Side-chain swaps in a minibinder against a lambda repressor-like regulator

A phenylalanine with an arginine beside it marks the binding site on the target, a lambda repressor-like predicted transcriptional regulator from Actinomycetes. Every structure and outcome here reflects a computed view of the interface rather than a laboratory measurement.

Target sequence: MSNRDELIAAITEWTAHAVQAEIDRSGMTKVAVSDETGIPYPTLNRKLAAKTEFSFRELLLLAEALNVEPSTFTPPAFERHRTEVQLEHRPAA

Starting 90-residue binder: MSKEEKLEKLANAIANFILTQLEMPDIKSVEEAFEIAEELAKIFVSEVLDVYDDIFDSEEDRKEFGDKLYDAAMKLVKEEVEKQAKEAAQ

The predicted pose of the binder on its target:
Amino acid sequence: MSNRDELIAAITEWTAHAVQAEIDRSGMTKVAVSDETGIPYPTLNRKLAAKTEFSFRELLLLAEALNVEPSTFTPPAFERHRTEVQLEHRPAA
Amino acid sequence: MSKEEKLEKLANAIANFILTQLEMPDIKSVEEAFEIAEELAKIFVSEVLDVYDDIFDSEEDRKEFGDKLYDAAMKLVKEEVEKQAKEAAQ
């Protein structure tokens, strides 16, 4: 339960920071973003503060409003190549 | 951007978002992961079709794009899930 909650919180925060960064780069106000996406302004603020998660639909609407690819707002997959690199550099037993 | 290039980029976005959801610790098997992924893909494809409604020439075009998008997204998800399961089995 706490590991799942921590993962959800980390993803939520990463996504919120990515959305805020794109709003900042666009020069749009949060009110303008709210109007363009249809996300109510109080809801947009809560989600930018990472209080709740953005839905996939909301991220698509944000990408359209901010003229970026939708993948801009999804965190990269967790890396598993570190294990392969570690095995490759493992000293002989 | 061509419809094919848009399809590819949207399929990547759907797959990446699904894979993020599948990293939750409550998933117990590859088969459960695929079942969850299929449900999510249906929802996310529907949302893409709604958001990008103005690019379709007809209901047939919309359905064809949606079917192709689902298949492309699920191919990406299944490949990654199988890769991770294979490496975890060592």
């Amino acid at each position: 339960m706490s590991n799942r909650d921590e993962l959800i919180a980390a993803i939520t925060e990463w996504t919120a920071h990515a959305v805020q960064a794109e709003i900042d780069r666009s020069g749009m106000t949060k009110v303008a973003v709210s109007d363009e996406t249809g996300i109510p302004y109080p809801t947009l603020n809560r989600k930018l503060a990472a209080k709740t998660e953005f839905s996939f639909r909301e991220l698509l609407l944000l990408a359209e409003a901010l003229n970026v690819e939708p993948s801009t707002f999804t965190p990269p997959a967790f890396e598993r190549h570190r294990t392969e690199v570690q095995l490759e550099h493992r000293p002989a037993a | 951007m061509s419809k094919e290039e848009k399809l590819e980029k949207l399929a990547n976005a759907i797959a990446n978002f699904i894979l993020t959801q599948l990293e939750m610790p409550d998933i117990k098997s590859v088969e459960e992961a695929f079942e969850i992924a299929e449900e999510l893909a249906k929802i996310f494809v529907s949302e893409v079709l709604d958001v990008y409604d103005d690019i379709f020439d007809s209901e047939e075009d919309r359905k064809e794009f949606g079917d192709k998008l689902y298949d492309a997204a699920m191919k990406l998800v299944k490949e990654e899930v199988e890769k991770q399961a294979k490496e975890a089995a060592q």

Target Phe56 meets binder Ile14 and Phe17 from helix 1, and Phe44 and Val48 from helix 2. The target's Arg4, Arg57, Glu64 and Glu69 add charge to the site. Each candidate is made from the current lead, initially the starting binder, and ranked against it.

(1) With N16S, E47S and Y52R, the binder is predicted to perform like the current lead. The swaps remove hydrogen bonds to target Thr74, Pro75, Arg57 and Glu64, while binder Asp50 gains a salt bridge to Arg57 that may offset the losses. The swaps are not kept.

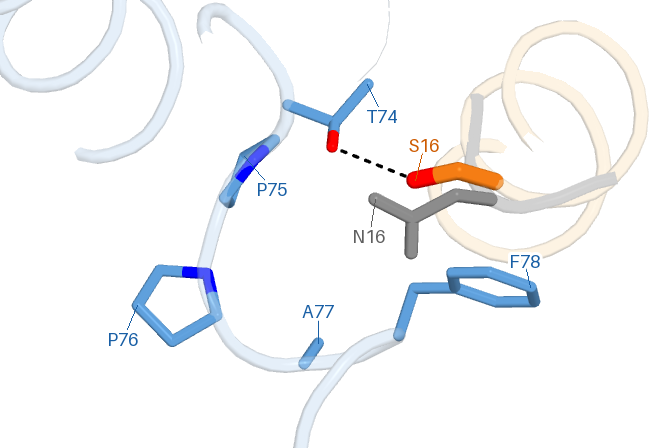
N16S beside target Thr74 and Pro75, with the old side chain gray, the new one orange and target residues blue. Here and below, any dashes link polar atoms that lie close in one sampled model; the discussion ignores those that don't recur across predictions.

(2) K9H, A13K and V48A together reduce predicted target engagement. In the lead, Lys9 rests on target Glu69, Ala13 on Pro70 and Ser71, and Val48 on Phe56 and Leu60. The candidate cannot be placed reliably, so crowding at 13 and lost hydrophobic contact at 48 are only possible explanations.

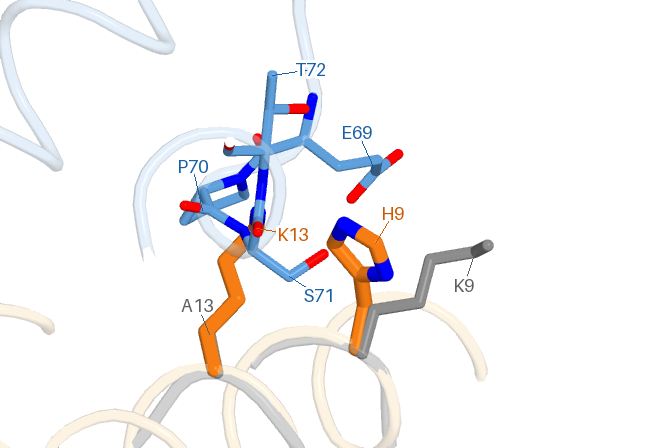
A13K and K9H, laid onto the lead's pose, near target Glu69, Pro70 and Ser71.

(3) Against the target, the N16H, M24Q and F44D candidate is modelled on par with the current lead, which stays. His16 lacks the asparagine's hydrogen bonds, and Gln24 leaves target Leu7 and Ile8, but Asp44 still meets Phe56. New contacts, including a salt bridge from binder Glu47 to target Arg57, may compensate.

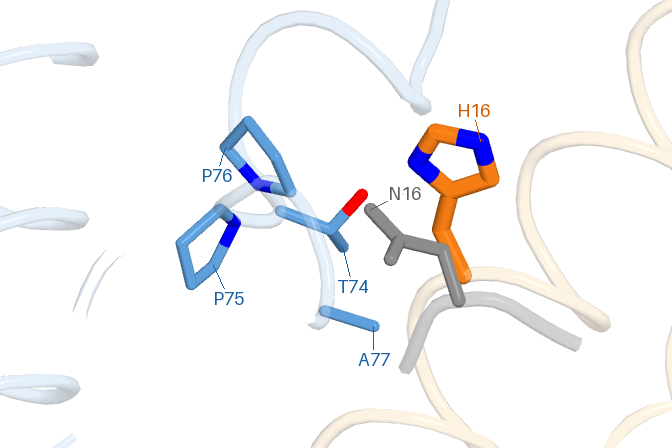
N16H beside target Thr74, Pro75 and Pro76.

(4) With T20V, E47R and A88L, the predicted interaction suffers, and no dependable pose emerges. In the lead, Thr20 touches target Ile11 and Pro75, while Ala88 in helix 3 has no steady partner. Arg47 would bring positive charge against target Arg57, although its effect cannot be separated from the others.

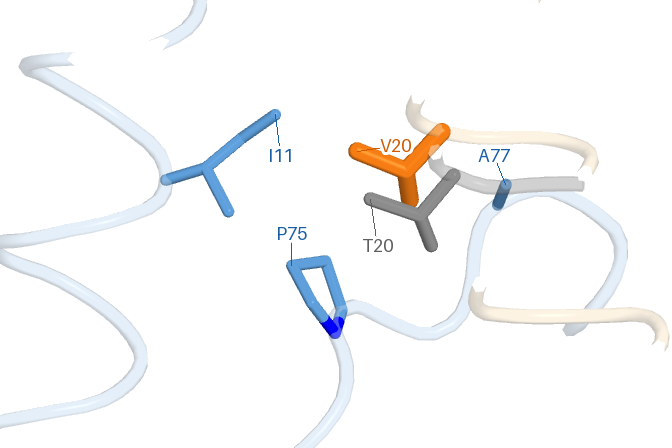
T20V near target Ile11, Pro75 and Ala77.

(5) According to the prediction, the E47Y candidate binds far worse than the current lead. Glu47 lies against target Arg57 and hydrogen-bonds to its backbone. The candidate's placement is uncertain, but a bulky, uncharged ring plausibly fits poorly there.

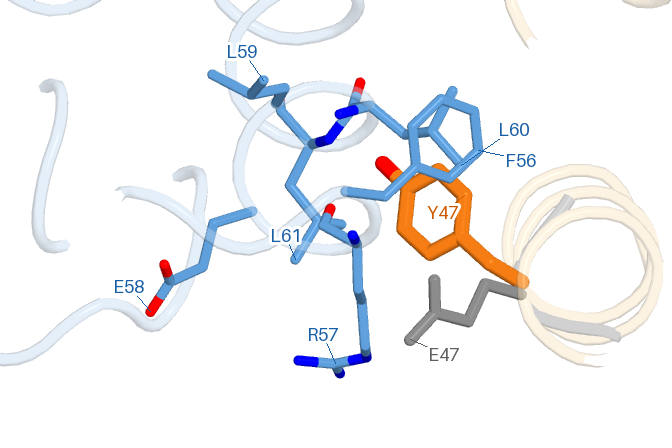
E47Y, laid onto the lead's pose, near target Phe56, Arg57 and Leu60.

(6) With E47D, the binder is predicted to outperform the current lead. Asp47 trades the backbone hydrogen bond for a salt bridge with target Arg57, and binder Asp50 also pairs with that arginine. The charge is unchanged, so the shorter side chain probably fits better. E47D is carried forward.

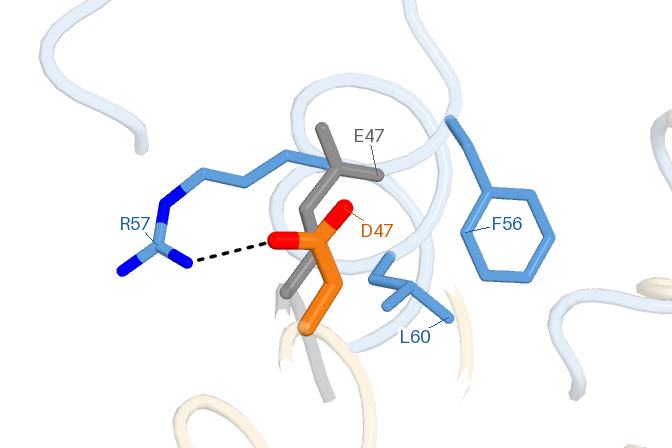
E47D beside target Phe56, Arg57 and Leu60.

(7) F17Y, E23A and P25M together improve predicted engagement. Tyr17 preserves the ring's contacts with target Phe56, Leu59 and Thr74, and its hydroxyl allows hydrogen bonds to the backbone of Phe54 and Phe56. Binder Ala23 and loop residue Met25 gain backbone hydrogen bonds with target Arg4. No swap can be credited alone, and all three enter the lead.

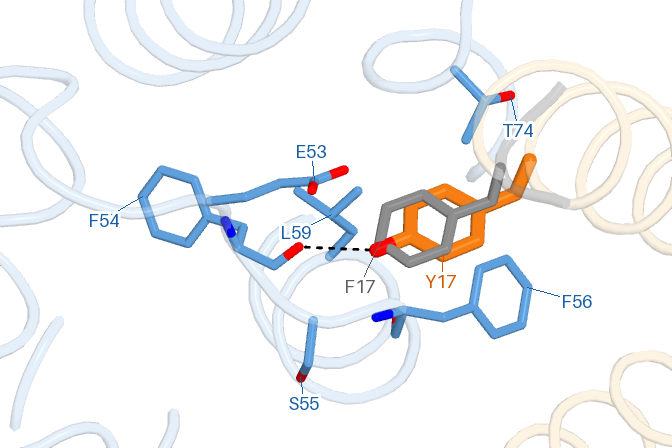
F17Y among target Phe54, Phe56, Leu59 and Thr74.

(8) Against the target, the I14S candidate is expected to match the current lead. The smaller serine only grazes target Phe56, and the binder loses Met25's bond to Arg4 and Asp47's salt bridge to Arg57. These contacts appear dispensable here, and the lead is unchanged.

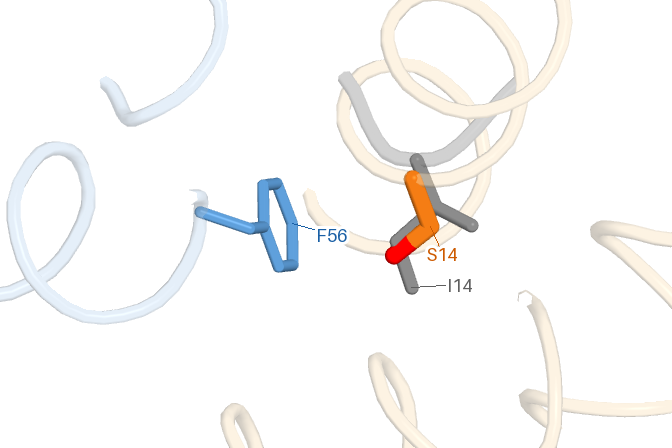
I14S beside target Phe56.

(9) With Y17N and A23D, the computed interaction suffers greatly. Asn17 still touches target Phe56 but loses the backbone hydrogen bonds and the contacts with Leu59 and Thr74, probably because it is too short. Binder positions 23 and 25 also release target Arg4, so either swap may contribute.

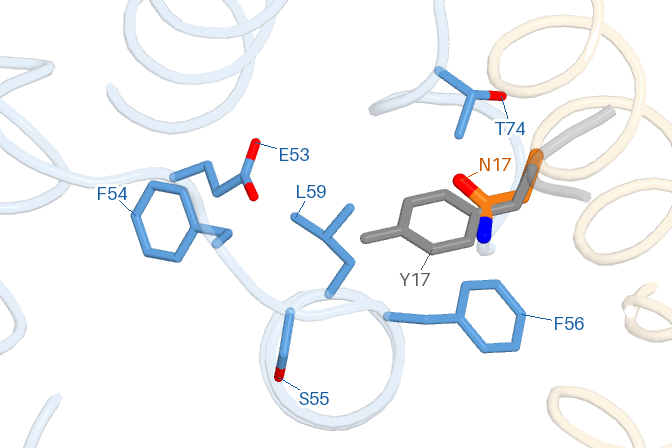
Y17N among target Phe54, Phe56, Leu59 and Thr74.

(10) According to the prediction, the F44P candidate binds about as well as the current lead. Proline, which often strains a helix, still meets target Phe56 in a shifted pose. Binder Tyr17 and Val48 lose some packing, perhaps balanced by a hydrogen bond from Asp47 to the target's Arg57 backbone. The swap is not retained.

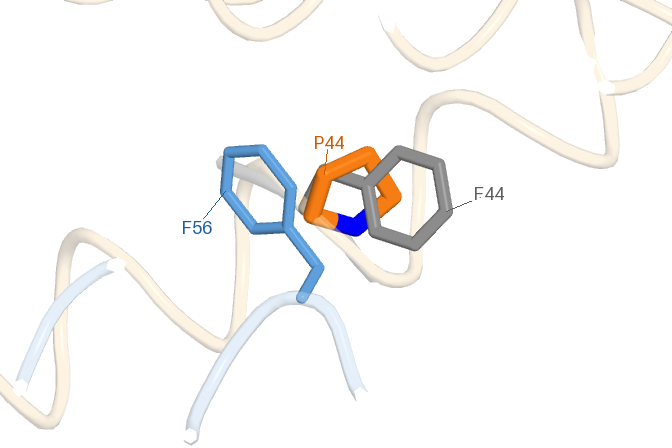
F44P beside target Phe56.

(11) With Y17H and V51Y, the binder is predicted to underperform the current lead by a wide margin. His17 lacks the tyrosine's backbone hydrogen bonds, and the larger Tyr51 exchanges target Leu60 for Glu64 while keeping Leu61. The binder shifts, and its Tyr52 stops hydrogen-bonding to Glu64. Both helices are disturbed, leaving the cause unresolved.

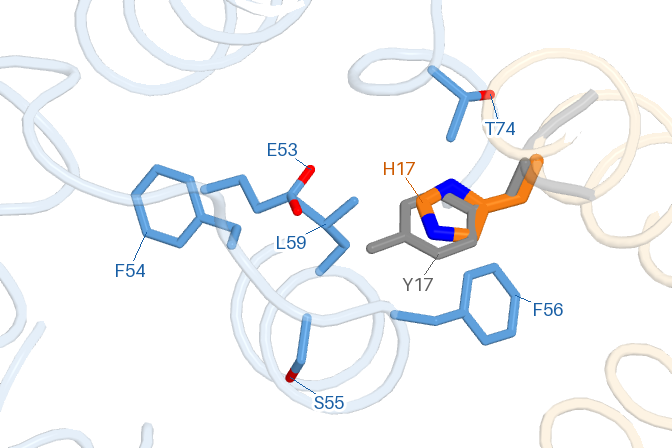
Y17H among target Phe54, Phe56, Leu59 and Thr74.

(12) N16S alone leaves predicted engagement comparable to the current lead's. Serine keeps contact with target Thr74 but not Pro75, the pose moves, and binder Met25 releases target Arg4. Position 16 seems tolerant, consistent with candidates 1 and 3, and Asn16 stays.

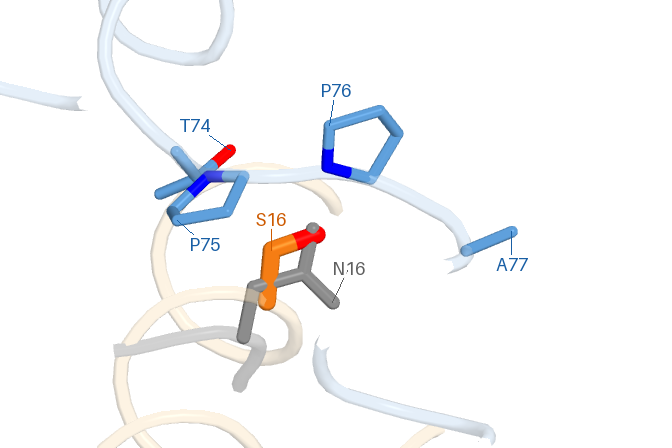
N16S near target Thr74, Pro75 and Pro76.

(13) Against the target, the I14S and A23E candidate is predicted to perform better than the current lead. Ser14 sits against target Phe56, while the restored Glu23 gives up the backbone bond with Arg4 for a salt bridge to target Arg80. Because I14S alone is neutral in candidate 8, the glutamate probably supplies the gain. Both swaps are carried forward.

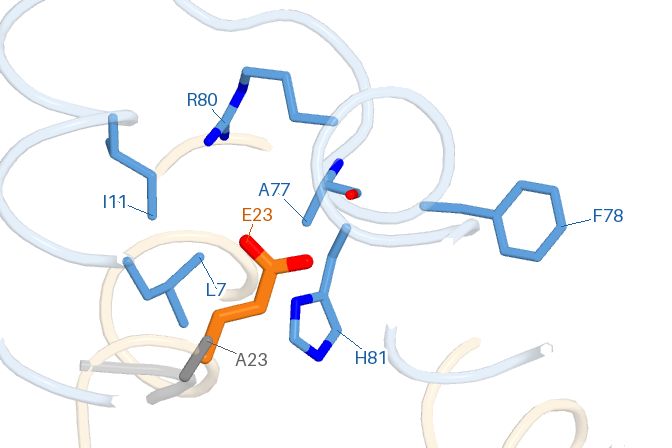
A23E near target Leu7, Arg80 and His81.

(14) With D47H, D50N and Y52F, the modelled interaction suffers severely, and the binder has no reliable placement. The swaps remove both acids facing target Arg57 and the hydroxyl available to target Glu64. Lost polar pairing along helix 2 is a likely cause, though each swap's share is unknown.

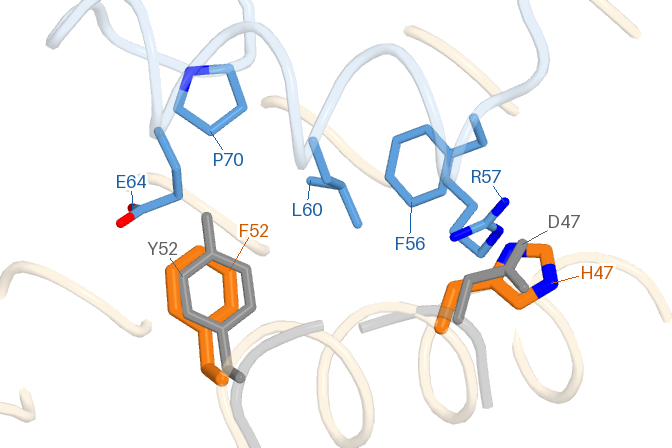
D47H and Y52F near target Arg57, Leu60 and Glu64.

(15) According to the prediction, the L10I and T20W candidate binds far worse than the current lead. Ile10 loses target Pro70. Trp20 gains contacts with target Phe73, Thr74 and Pro75 but forfeits the threonine's hydrogen bond to Arg80, and binder Tyr17 loses its bond to the Phe56 backbone. The large ring may unsettle helix 1, although L10I could also be responsible.

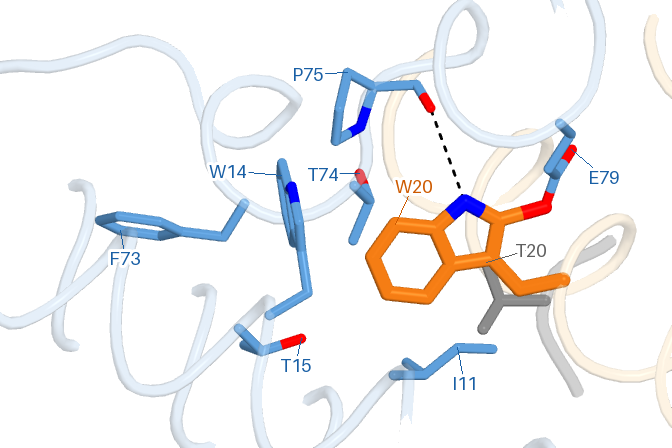
T20W among target Ile11, Phe73, Thr74 and Pro75.

(16) With K9A, E23A and F44L, the binder is expected to underperform the current lead. The alanines remove salt bridges to target Glu69 and Arg80, while Leu44 maintains contact with Phe56. The pose changes and binder Tyr17 loses its backbone hydrogen bonds, suggesting that the charge pairs may help position helix 1.

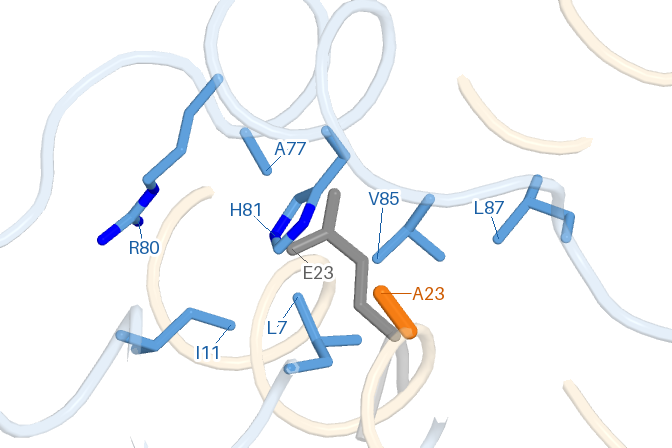
E23A near target Leu7, Arg80 and His81.

(17) V48F sharply reduces predicted engagement. Val48 nestles against target Phe56 and Leu60, whereas phenylalanine only brushes Leu60. Binder Ala13 also loses target Pro70, and Tyr52 its hydrogen bond to Glu64. The ring is probably too large for this space.

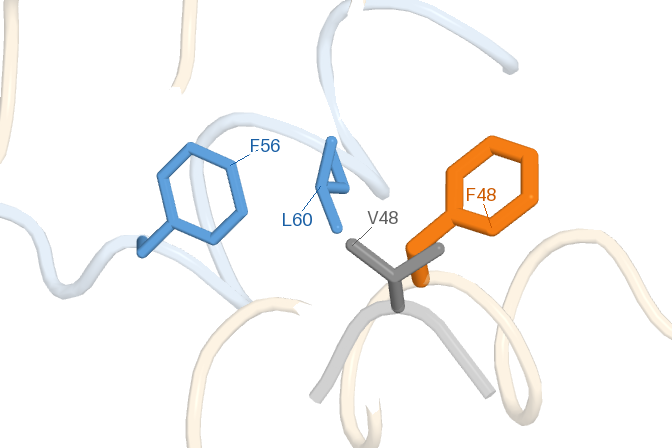
V48F beside target Phe56 and Leu60.

Candidate 13 is the best overall, with a confidently modelled interface and a predicted ranking far above the start. It differs from the starting binder by I14S, F17Y, P25M and E47D.

Final sequence: MSKEEKLEKLANASANYILTQLEMMDIKSVEEAFEIAEELAKIFVSDVLDVYDDIFDSEEDRKEFGDKLYDAAMKLVKEEVEKQAKEAAQ

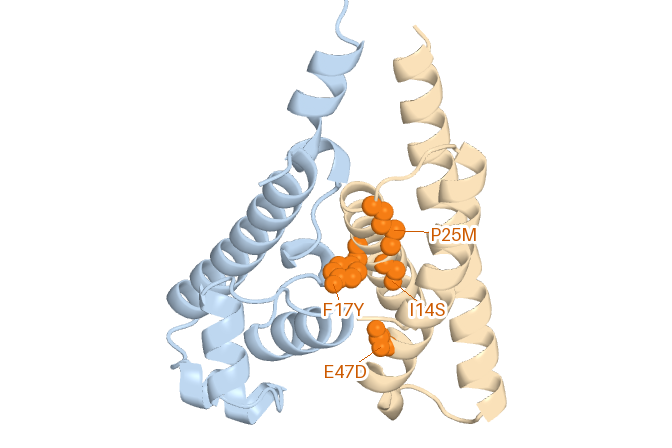
The final complex, with the target pale blue, the binder pale orange and side chains that differ from the start as orange spheres.

The predictions favor a binder that surrounds target Phe56 and its neighboring leucines without crowding them. Tyrosine at 17 combines ring packing with hydrogen bonds to the target backbone, and compact valines at 48 and 51 cover Leu60 and Leu61. Around this center, they favor complementary polar groups: aspartates at 47 and 50 facing target Arg57, and glutamate at 23 facing Arg80. Binder Lys9, Thr20 and Tyr52 pair with target Glu69, Arg80 and Glu64 respectively, though their value is inferred only from combined swaps.

Binder positions 14, 16 and 44 appear permissive. The clearest things to avoid are bulky aromatic rings at 47 and 48. With less certainty, because other swaps accompany them, the predictions also disfavor asparagine or histidine at 17, tryptophan at 20, and removal of both acids beside target Arg57.